The surface this minibinder covers on its target, the probable chemoreceptor glutamine deamidase CheD from Planctomycetales, is built mostly from loops and strands. Exposed hydrophobic side chains lie among polar and positively charged ones. The 81-residue binder meets them with its second and third helices. Nothing here is measured in a lab: every structure and effect is a computed prediction.

Target sequence: MQPLVERRPSVVMVGMGQSECGRGEDRFSSILGSCIAICLYSRQRGVGAIAHVVMPASHGRDSAPGKSADTAVPHLLDLLRKEGISARDVEAKIAGGASMFKISAGTLQIGQANITACTAELERVGIPIVGRDVGGDKGRRIHFECGTGQVRVEIIGCPATTL

Starting binder: SQAELKKELKKLNARAYRLINQYKRAREFLDADSPEVKKLKKKIEKAMKKIHKFIAKHGITDPEMLERAAEADYSYAFIQQ

Modelled complex:
Amino acid sequence: MQPLVERRPSVVMVGMGQSECGRGEDRFSSILGSCIAICLYSRQRGVGAIAHVVMPASHGRDSAPGKSADTAVPHLLDLLRKEGISARDVEAKIAGGASMFKISAGTLQIGQANITACTAELERVGIPIVGRDVGGDKGRRIHFECGTGQVRVEIIGCPATTL
Amino acid sequence: SQAELKKELKKLNARAYRLINQYKRAREFLDADSPEVKKLKKKIEKAMKKIHKFIAKHGITDPEMLERAAEADYSYAFIQQ
């Protein structure tokens, strides 16, 4: 008879607009098209937080704070603050922002807008971006290990990379 | 009008999602490199390109409509994994 509740930690999927906080062996995964995963990590504490950012700006809309670049970064910092982590001890890695369906040159692409907005917001709050795998024309799967800060990036048909 | 644009984008999204669902069902029984699956993937890519062309053609900046396009991008990226 199997235990009703016993679970080993596994990879938790972080979907569009969702955010999570974890530590130690906690692992998060996201599939990314034009969206950006923002992964914040405290090396001192082995704690991480991730948001799956969908849009560059919230425009004041009442939605999940992880959905837009301008609300996601403050939200992740608040999650880490509740774990006793100062923003000064935090580093970032970002992935995603692909333009998988190119159209005319010079047209604003949602993926590029997300890269720009997430980068600008991280810079505004003073969080260093220590790894990035953004842009291009292919979707990504990422795996974020909260205890180590490692972000593994997988693109089908390509060798996996680690940020 | 804005309402007409939202309605048209919804139709384009619905077409893409129907093709994505057909792809998912075909993949239950067929490999990604099978001719039927490859043909569905090409149809999906065309439907996705129509969504992005529509956004560009009309200069759409509405957050709700851009979110719908990002959701479609996600759904496409998901089936490639």

At the start, binder helix 2 rests mainly against target Phe101, while helix 3 runs from target His59 past Met16, Ser34 and Met100 to Ile31. Every edit is in the binder, and each variant is built on and compared with the incumbent, the best design so far.

## Variant 1

With A26V, M48I and D73N, the binder is predicted to grip the target far worse, and the starting design stays. No reliable pose emerges. In the incumbent, binder Ala26 has no steady target contact, Met48 lies against target Phe101, and Asp73 hydrogen-bonds to target Ser34 while touching Met100. Asparagine keeps aspartate's shape but removes its charge, which could weaken that bond, though three simultaneous edits leave the cause open.

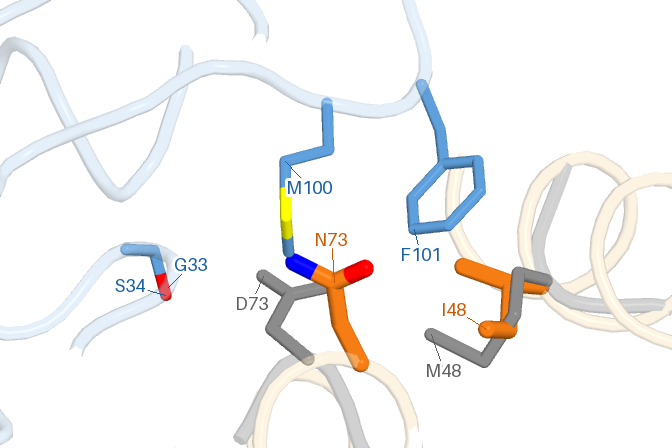
D73N and M48I, laid onto the earlier pose near target Ser34, Met100 and Phe101, with old side chains gray, new ones orange and target residues blue. The close-ups each come from a single predicted structure, whose polar contacts are dashed; the text counts only contacts that most of the models share.

## Variant 2

A26V, E71R and Y74H leave predicted engagement essentially unchanged and are not kept. Binder Val26 stays out of the interface. Arg71 still touches target Met16, but brings a positive charge near target Lys67. Binder His74 keeps Met16 and trades the tyrosine's packing on target Ile31 and His52 for a hydrogen bond to the Ile31 backbone. The smaller, polar ring may roughly repay what it gives up.

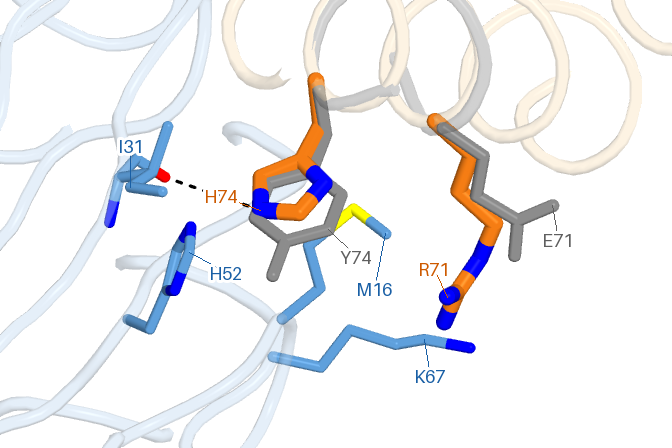
Y74H and E71R with target Met16, Ile31, His52 and Lys67.

## Variant 3

The F78N variant's predicted affinity stays about level, so the incumbent remains. Late in helix 3, binder Asn78 touches target Ile31 just as the phenylalanine does, and binder His52 picks up target Ile103. A large aromatic ring appears dispensable at position 78.

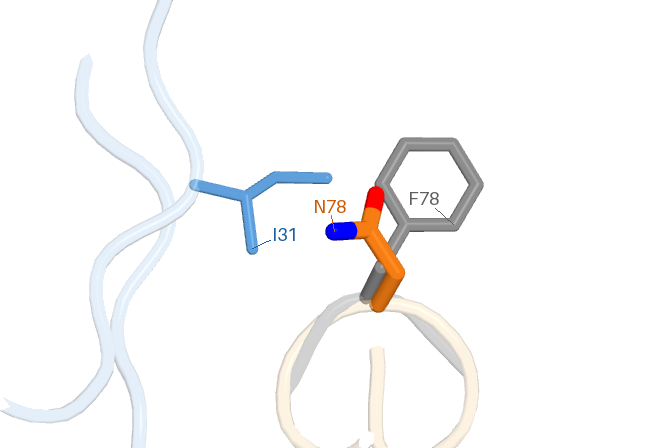
F78N beside target Ile31.

## Variant 4

With E67D, the modelled grip is far worse, and the edit is dropped. Binder Glu67, in helix 3, lies against target Met55 and Lys67 and forms a salt bridge with the lysine. Aspartate, one carbon shorter, keeps the bridge and Met55 but no longer packs along the lysine. Reach may matter as well as charge, although this small difference hardly explains so large a loss.

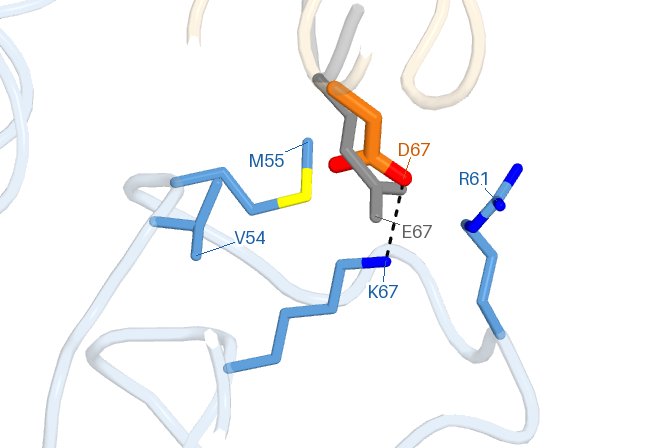
E67D among target Val54, Met55, Arg61 and Lys67.

## Variant 5

For E71R alone, the computed outcome is no real change, and the incumbent stands. Glutamate and arginine both touch target Met16, probably through the hydrocarbon parts of their side chains. The like charge near target Lys67 has no evident cost, perhaps because both flexible tips can turn toward water.

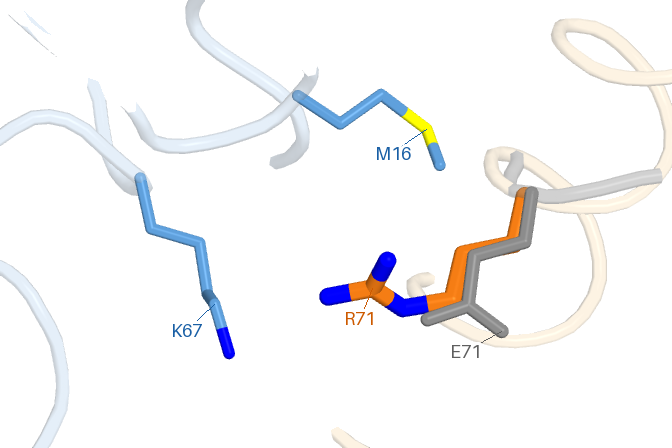
E71R near target Met16 and Lys67.

## Variant 6

With H52I, P63W, A70L and E71G, expected affinity sinks far below the incumbent's, and the set is discarded. The variant has no dependable pose. In the incumbent, binder His52 touches target Phe101, Pro63 meets target His59 and Arg61, and Glu71 meets Met16. Binder Ala70 only grazes target Met16, Ser34, Val54 and Ile110. Tryptophan or leucine could crowd these sites, and glycine could loosen helix 3, but the effects cannot be separated.

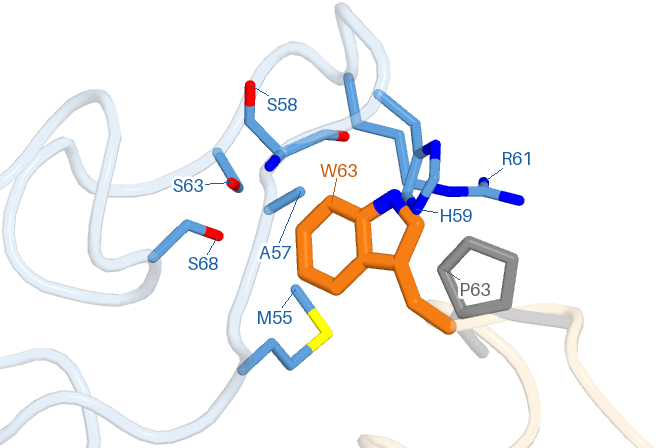
P63W, laid onto the earlier pose near target Met55, His59 and Arg61.

## Variant 7

With A69K, A70L and A77E, the predicted grip is much poorer, so none is kept. Again the pose is uncertain. All three edits enlarge helix 3 alanines that face the target: Ala69 brushes target Ile110, Ala70 sits near Val54, and Ala77 rests on Met100. Charges beside hydrophobic residues may be costly to shield from water. Both variants with Leu70 lack a reliable pose, which suggests limited room there without proving it.

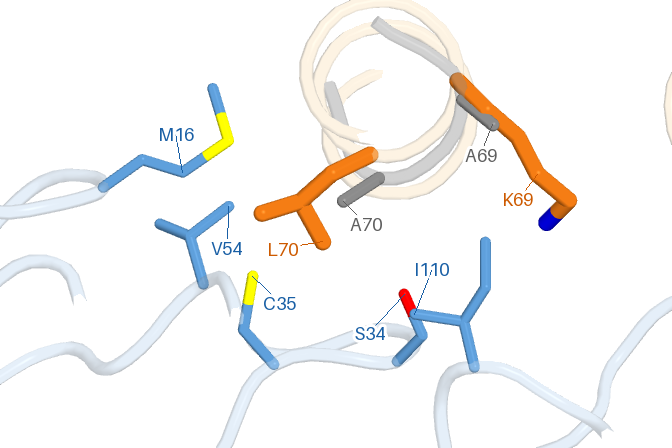
A70L and A69K, laid onto the earlier pose near target Met16, Ser34, Val54 and Ile110.

## Variant 8

The modelled outcome of Q2N, V37A and D73I is a large loss, and the incumbent holds. Binder positions 2 and 37 have no steady target contact before or after. Isoleucine at 73 cannot hydrogen-bond to target Ser34; the binder adopts a different pose, with Ile73 against target Phe101. The lost polar anchor is the likeliest cause, though the other edits could affect the fold.

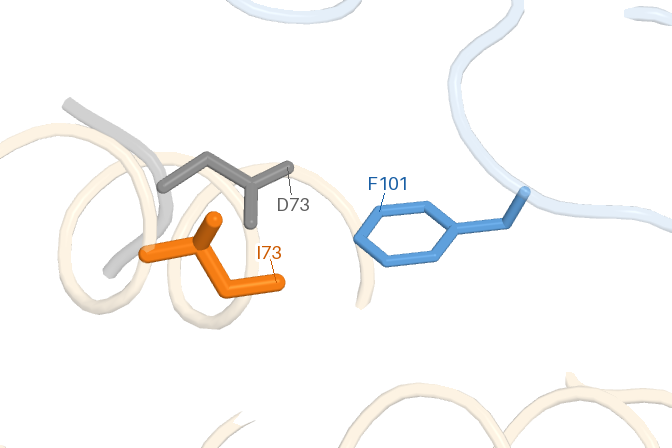
D73I with target Phe101, the old binder laid onto the new pose.

## Variant 9

With M48I alone, predicted affinity rises, and this variant becomes the incumbent. Binder Ile48, in helix 2, lies against target Phe101 as the methionine does. The stiffer, branched side chain may seat the ring better, but the contacts do not explain the gain: binder Glu45 actually draws away from Phe101, and Pro63 from target Arg61. The result also points to D73N, or the combination, as the trouble in variant 1.

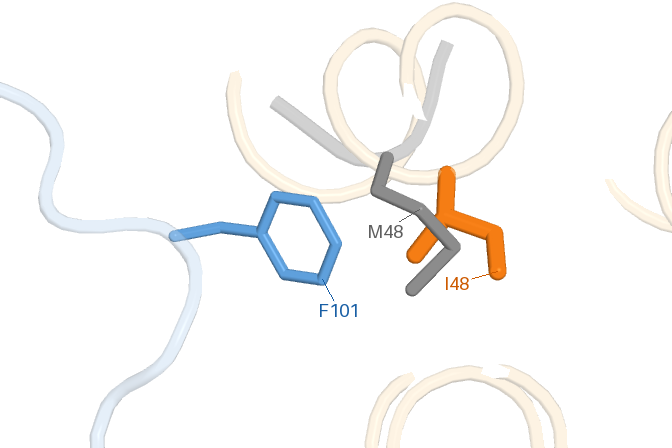
M48I against target Phe101.

## Variant 10

With E45Y, F78T and Q81M, the binder is predicted to grip better, and all three are carried forward. Binder Tyr45 settles against target Phe101, which the glutamate only skims, and Thr78 keeps target Ile31. At the binder's tail, Met81 extends the glutamine's contact with Ile31 to target Gly139, Arg140 and Arg141. Binder Lys49 also gains a hydrogen bond to the target Lys102 backbone. Broader packing at both sites plausibly helps, but no single edit can claim the gain.

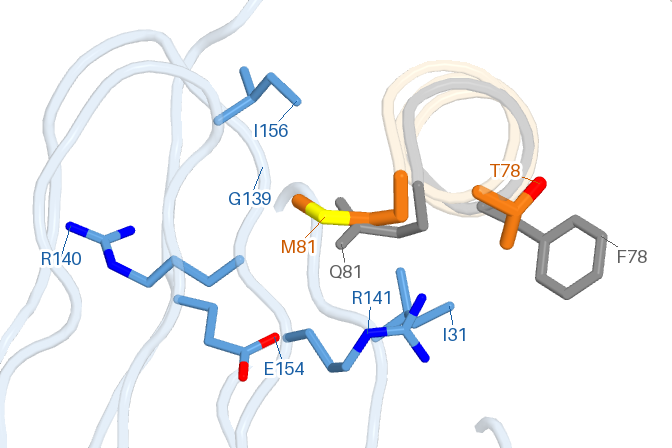
Q81M and F78T with target Ile31, Gly139, Arg140 and Arg141.

## Variant 11

The computed outcome of Y45W, K49H and D73M is a steep loss, leaving the incumbent in place. The pose shifts. Binder Trp45 and His49 have no steady contact, giving up target Phe101 and the bond to the Lys102 backbone, and Ile48 leaves Phe101 too. Binder Met73 touches target Met100 and Phe101 but loses Ser34. Once more, replacing Asp73 accompanies a disturbed pose, although the helix 2 edits may share the blame.

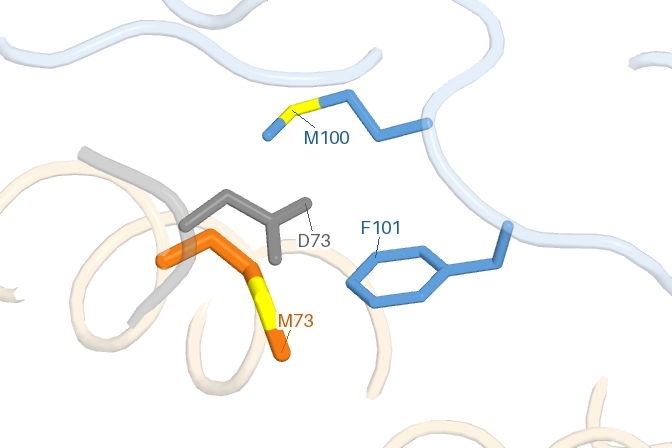
D73M with target Met100 and Phe101, the old binder laid onto the new pose.

## Variant 12

With Y45H, A56L, A70P and Y74N, expected affinity falls below the incumbent's, and the edits are set aside. Binder His45 keeps target Phe101, while Leu56 meets target Ile103 instead of Thr107. Binder Asn74 keeps target Met16 and bonds to the Ile31 backbone, but loses the tyrosine's other packing. Pro70 presses on target Val54 and Ile110, yet proline lacks the backbone hydrogen a helix needs. Strain in helix 3 may therefore outweigh the new contacts.

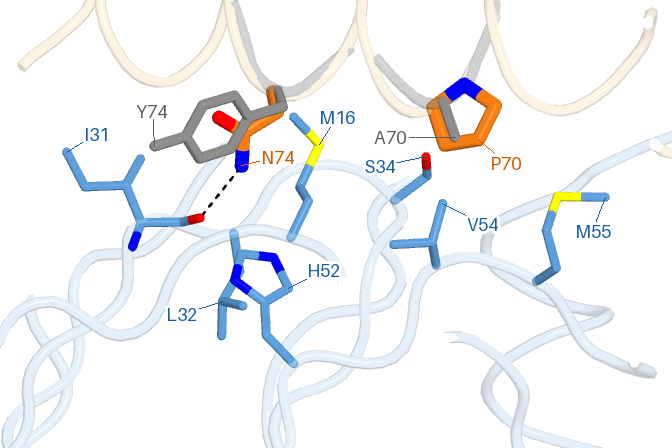
Y74N and A70P with target Met16, Ile31, His52 and Val54.

## Variant 13

With I48R, K53R and A77G, the predicted grip is far worse, and nothing is kept. In helix 2, binder Arg48 loses target Phe101, and Arg53 loses the lysine's faint touch on target Ile103. Binder Gly77 gives up target Met100 and only brushes Ile156. The bond from binder Lys49 to target Lys102 also disappears. Removing nonpolar support from both Phe101 and Met100 is a plausible explanation.

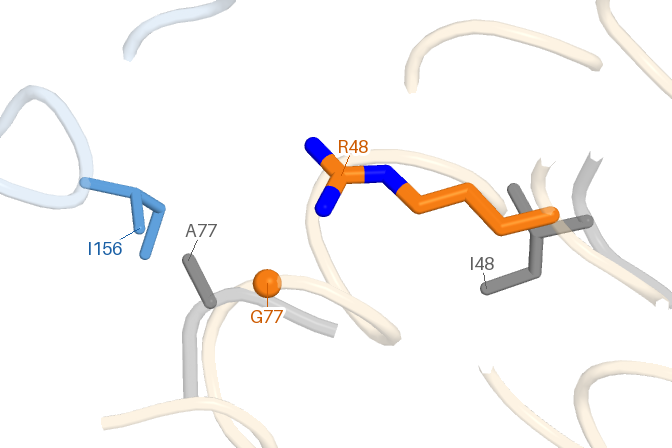
A77G and I48R with target Ile156, the old binder laid onto the new pose.

## Variant 14

E64D makes little difference to modelled engagement and is not adopted. Early in helix 3, binder Asp64 forms a salt bridge with target Arg61, which the glutamate hardly reaches, while binder Leu66 loses target Ile110. The two changes may cancel, or the bridge may add little because water competes for both charges.

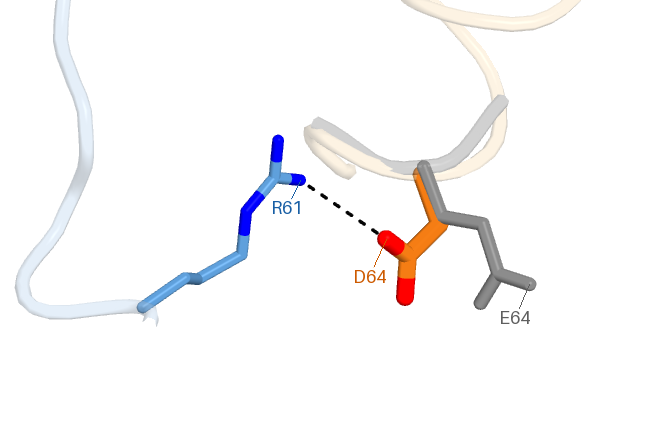
E64D beside target Arg61.

## Variant 15

With L9Q, A69V, Y74H and Q80M, predicted affinity rises, making this the new incumbent. Binder Val69 packs against target Ile110, which alanine only grazes. His74 again keeps target Met16 and bonds to the Ile31 backbone. Binder Gln9 is outside the interface, Met80 just brushes target Ile156, and Met81 gains target Glu154. Since Y74H is part of the level variant 2, the added hydrophobic contact at 69 is an attractive explanation, though it is not tested alone.

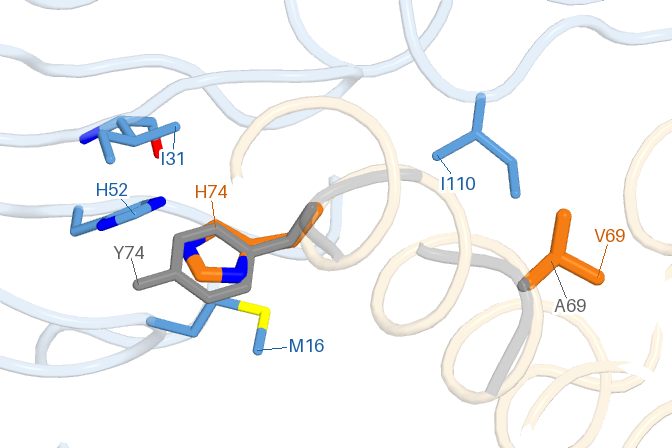
Y74H and A69V with target Met16, Ile31, His52 and Ile110.

## Variant 16

With E67F, the binder is expected to grip worse, so Glu67 stays. Binder Phe67 adds target Met16 and Val54 to its contacts with Met55 and Lys67, but cannot form the salt bridge. Aspartate keeps the charge with less packing, phenylalanine adds packing without the charge, and both fall short. The site seems to want the two together.

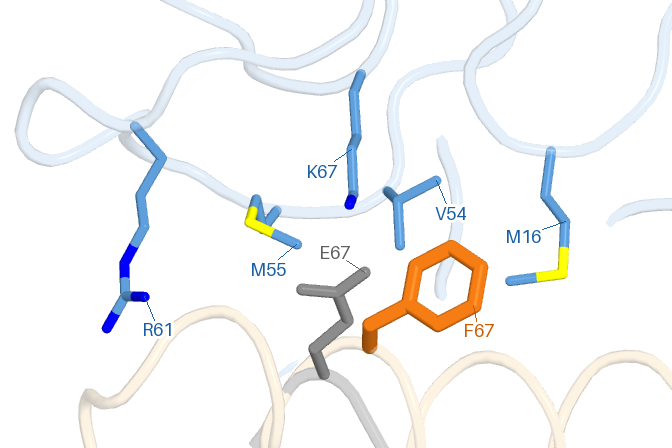
E67F among target Met16, Val54, Met55 and Lys67.

## Variant 17

The predicted outcome of I48L, L66Y and A77I is a large loss, and the incumbent is retained. Binder Leu48 keeps target Phe101. Tyr66 spreads from target Ile110 to Met55 and Pro56, and Ile77 from Met100 to Ile31 and Gly139. Meanwhile, binder Asp73 loses its packing on target Ser34, and Glu67 on Met55. The added bulk may nudge helix 3 out of its seat, sacrificing established contacts for new ones.

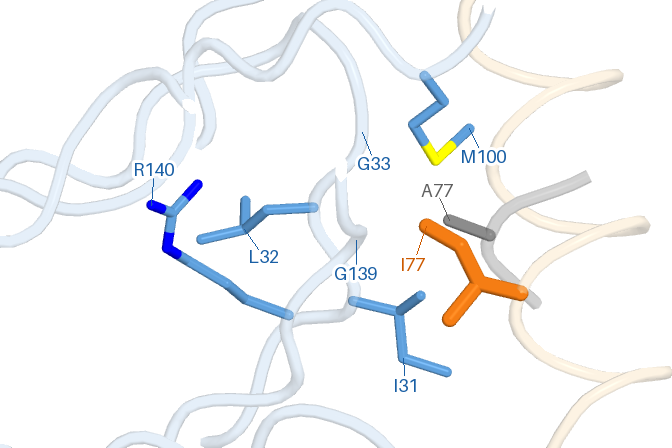
A77I among target Ile31, Gly33, Met100 and Gly139.

## Variant 18

With L66M, computed affinity stays about level, and the incumbent is unchanged. Binder Met66 lies against target Ile110 as the leucine does, while Met81 loses target Glu154. Either medium-sized hydrophobic side chain appears adequate at this spot on helix 3.

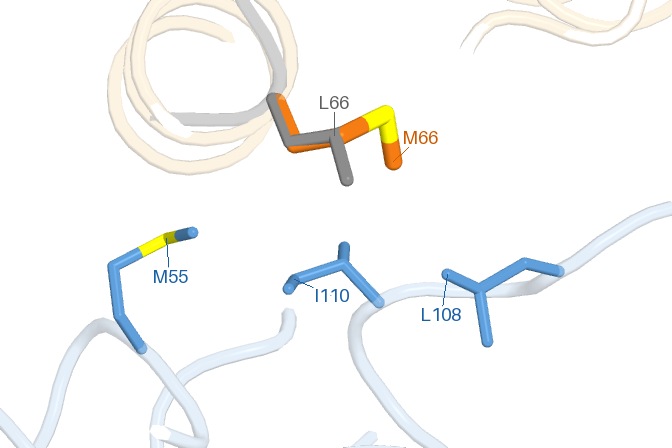
L66M near target Met55, Leu108 and Ile110.

## The resulting design

The best design is variant 15, which carries L9Q, E45Y, M48I, A69V, Y74H, F78T, Q80M and Q81M. It is predicted to bind far better than the starting design, with a confidently modelled interface.

Final binder: SQAELKKEQKKLNARAYRLINQYKRAREFLDADSPEVKKLKKKIYKAIKKIHKFIAKHGITDPEMLERVAEADHSYATIMM

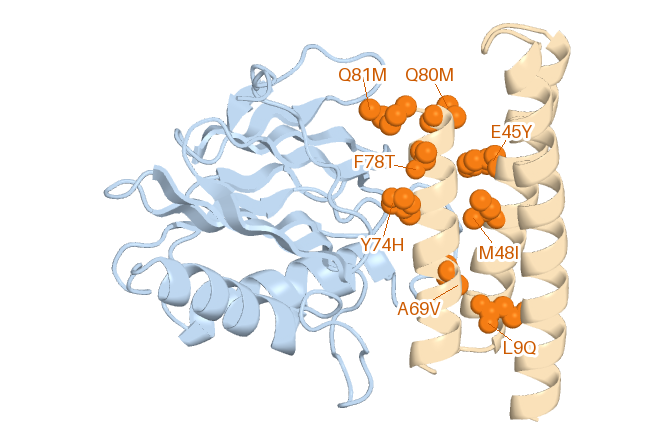
The final complex, with the target pale blue, the binder pale orange and side chains that differ from the start as orange spheres.

## What this target wants

The predictions favor two acidic anchors on binder helix 3. Glu67 supplies both reach and charge for target Lys67. Asp73 hydrogen-bonds to target Ser34, and every variant replacing it fares far worse, though always with other edits present.

Around these, the predictions favor fitted hydrophobic packing. Target Phe101 is served by binder Ile48, the only gain traced to one edit, alongside Tyr45, His52, Tyr76 and Lys49, which also bonds to the target Lys102 backbone. Target Ile110 suits leucine or methionine at binder position 66 and valine at 69, while binder Met81 covers target Ile31, Arg140 and Arg141. Val69, Tyr45 and Met81 are supported only as parts of groups.

Binder positions 64, 71 and 78 tolerate the changes tried, and 74 accepts tyrosine or histidine against target Met16. The predictions argue against replacing either anchor and, less firmly, against placing charge at 48 or 69 or changing the small alanines at 70 and 77. Extra contacts appear worthwhile only when helix 3 keeps its seat and its polar partners.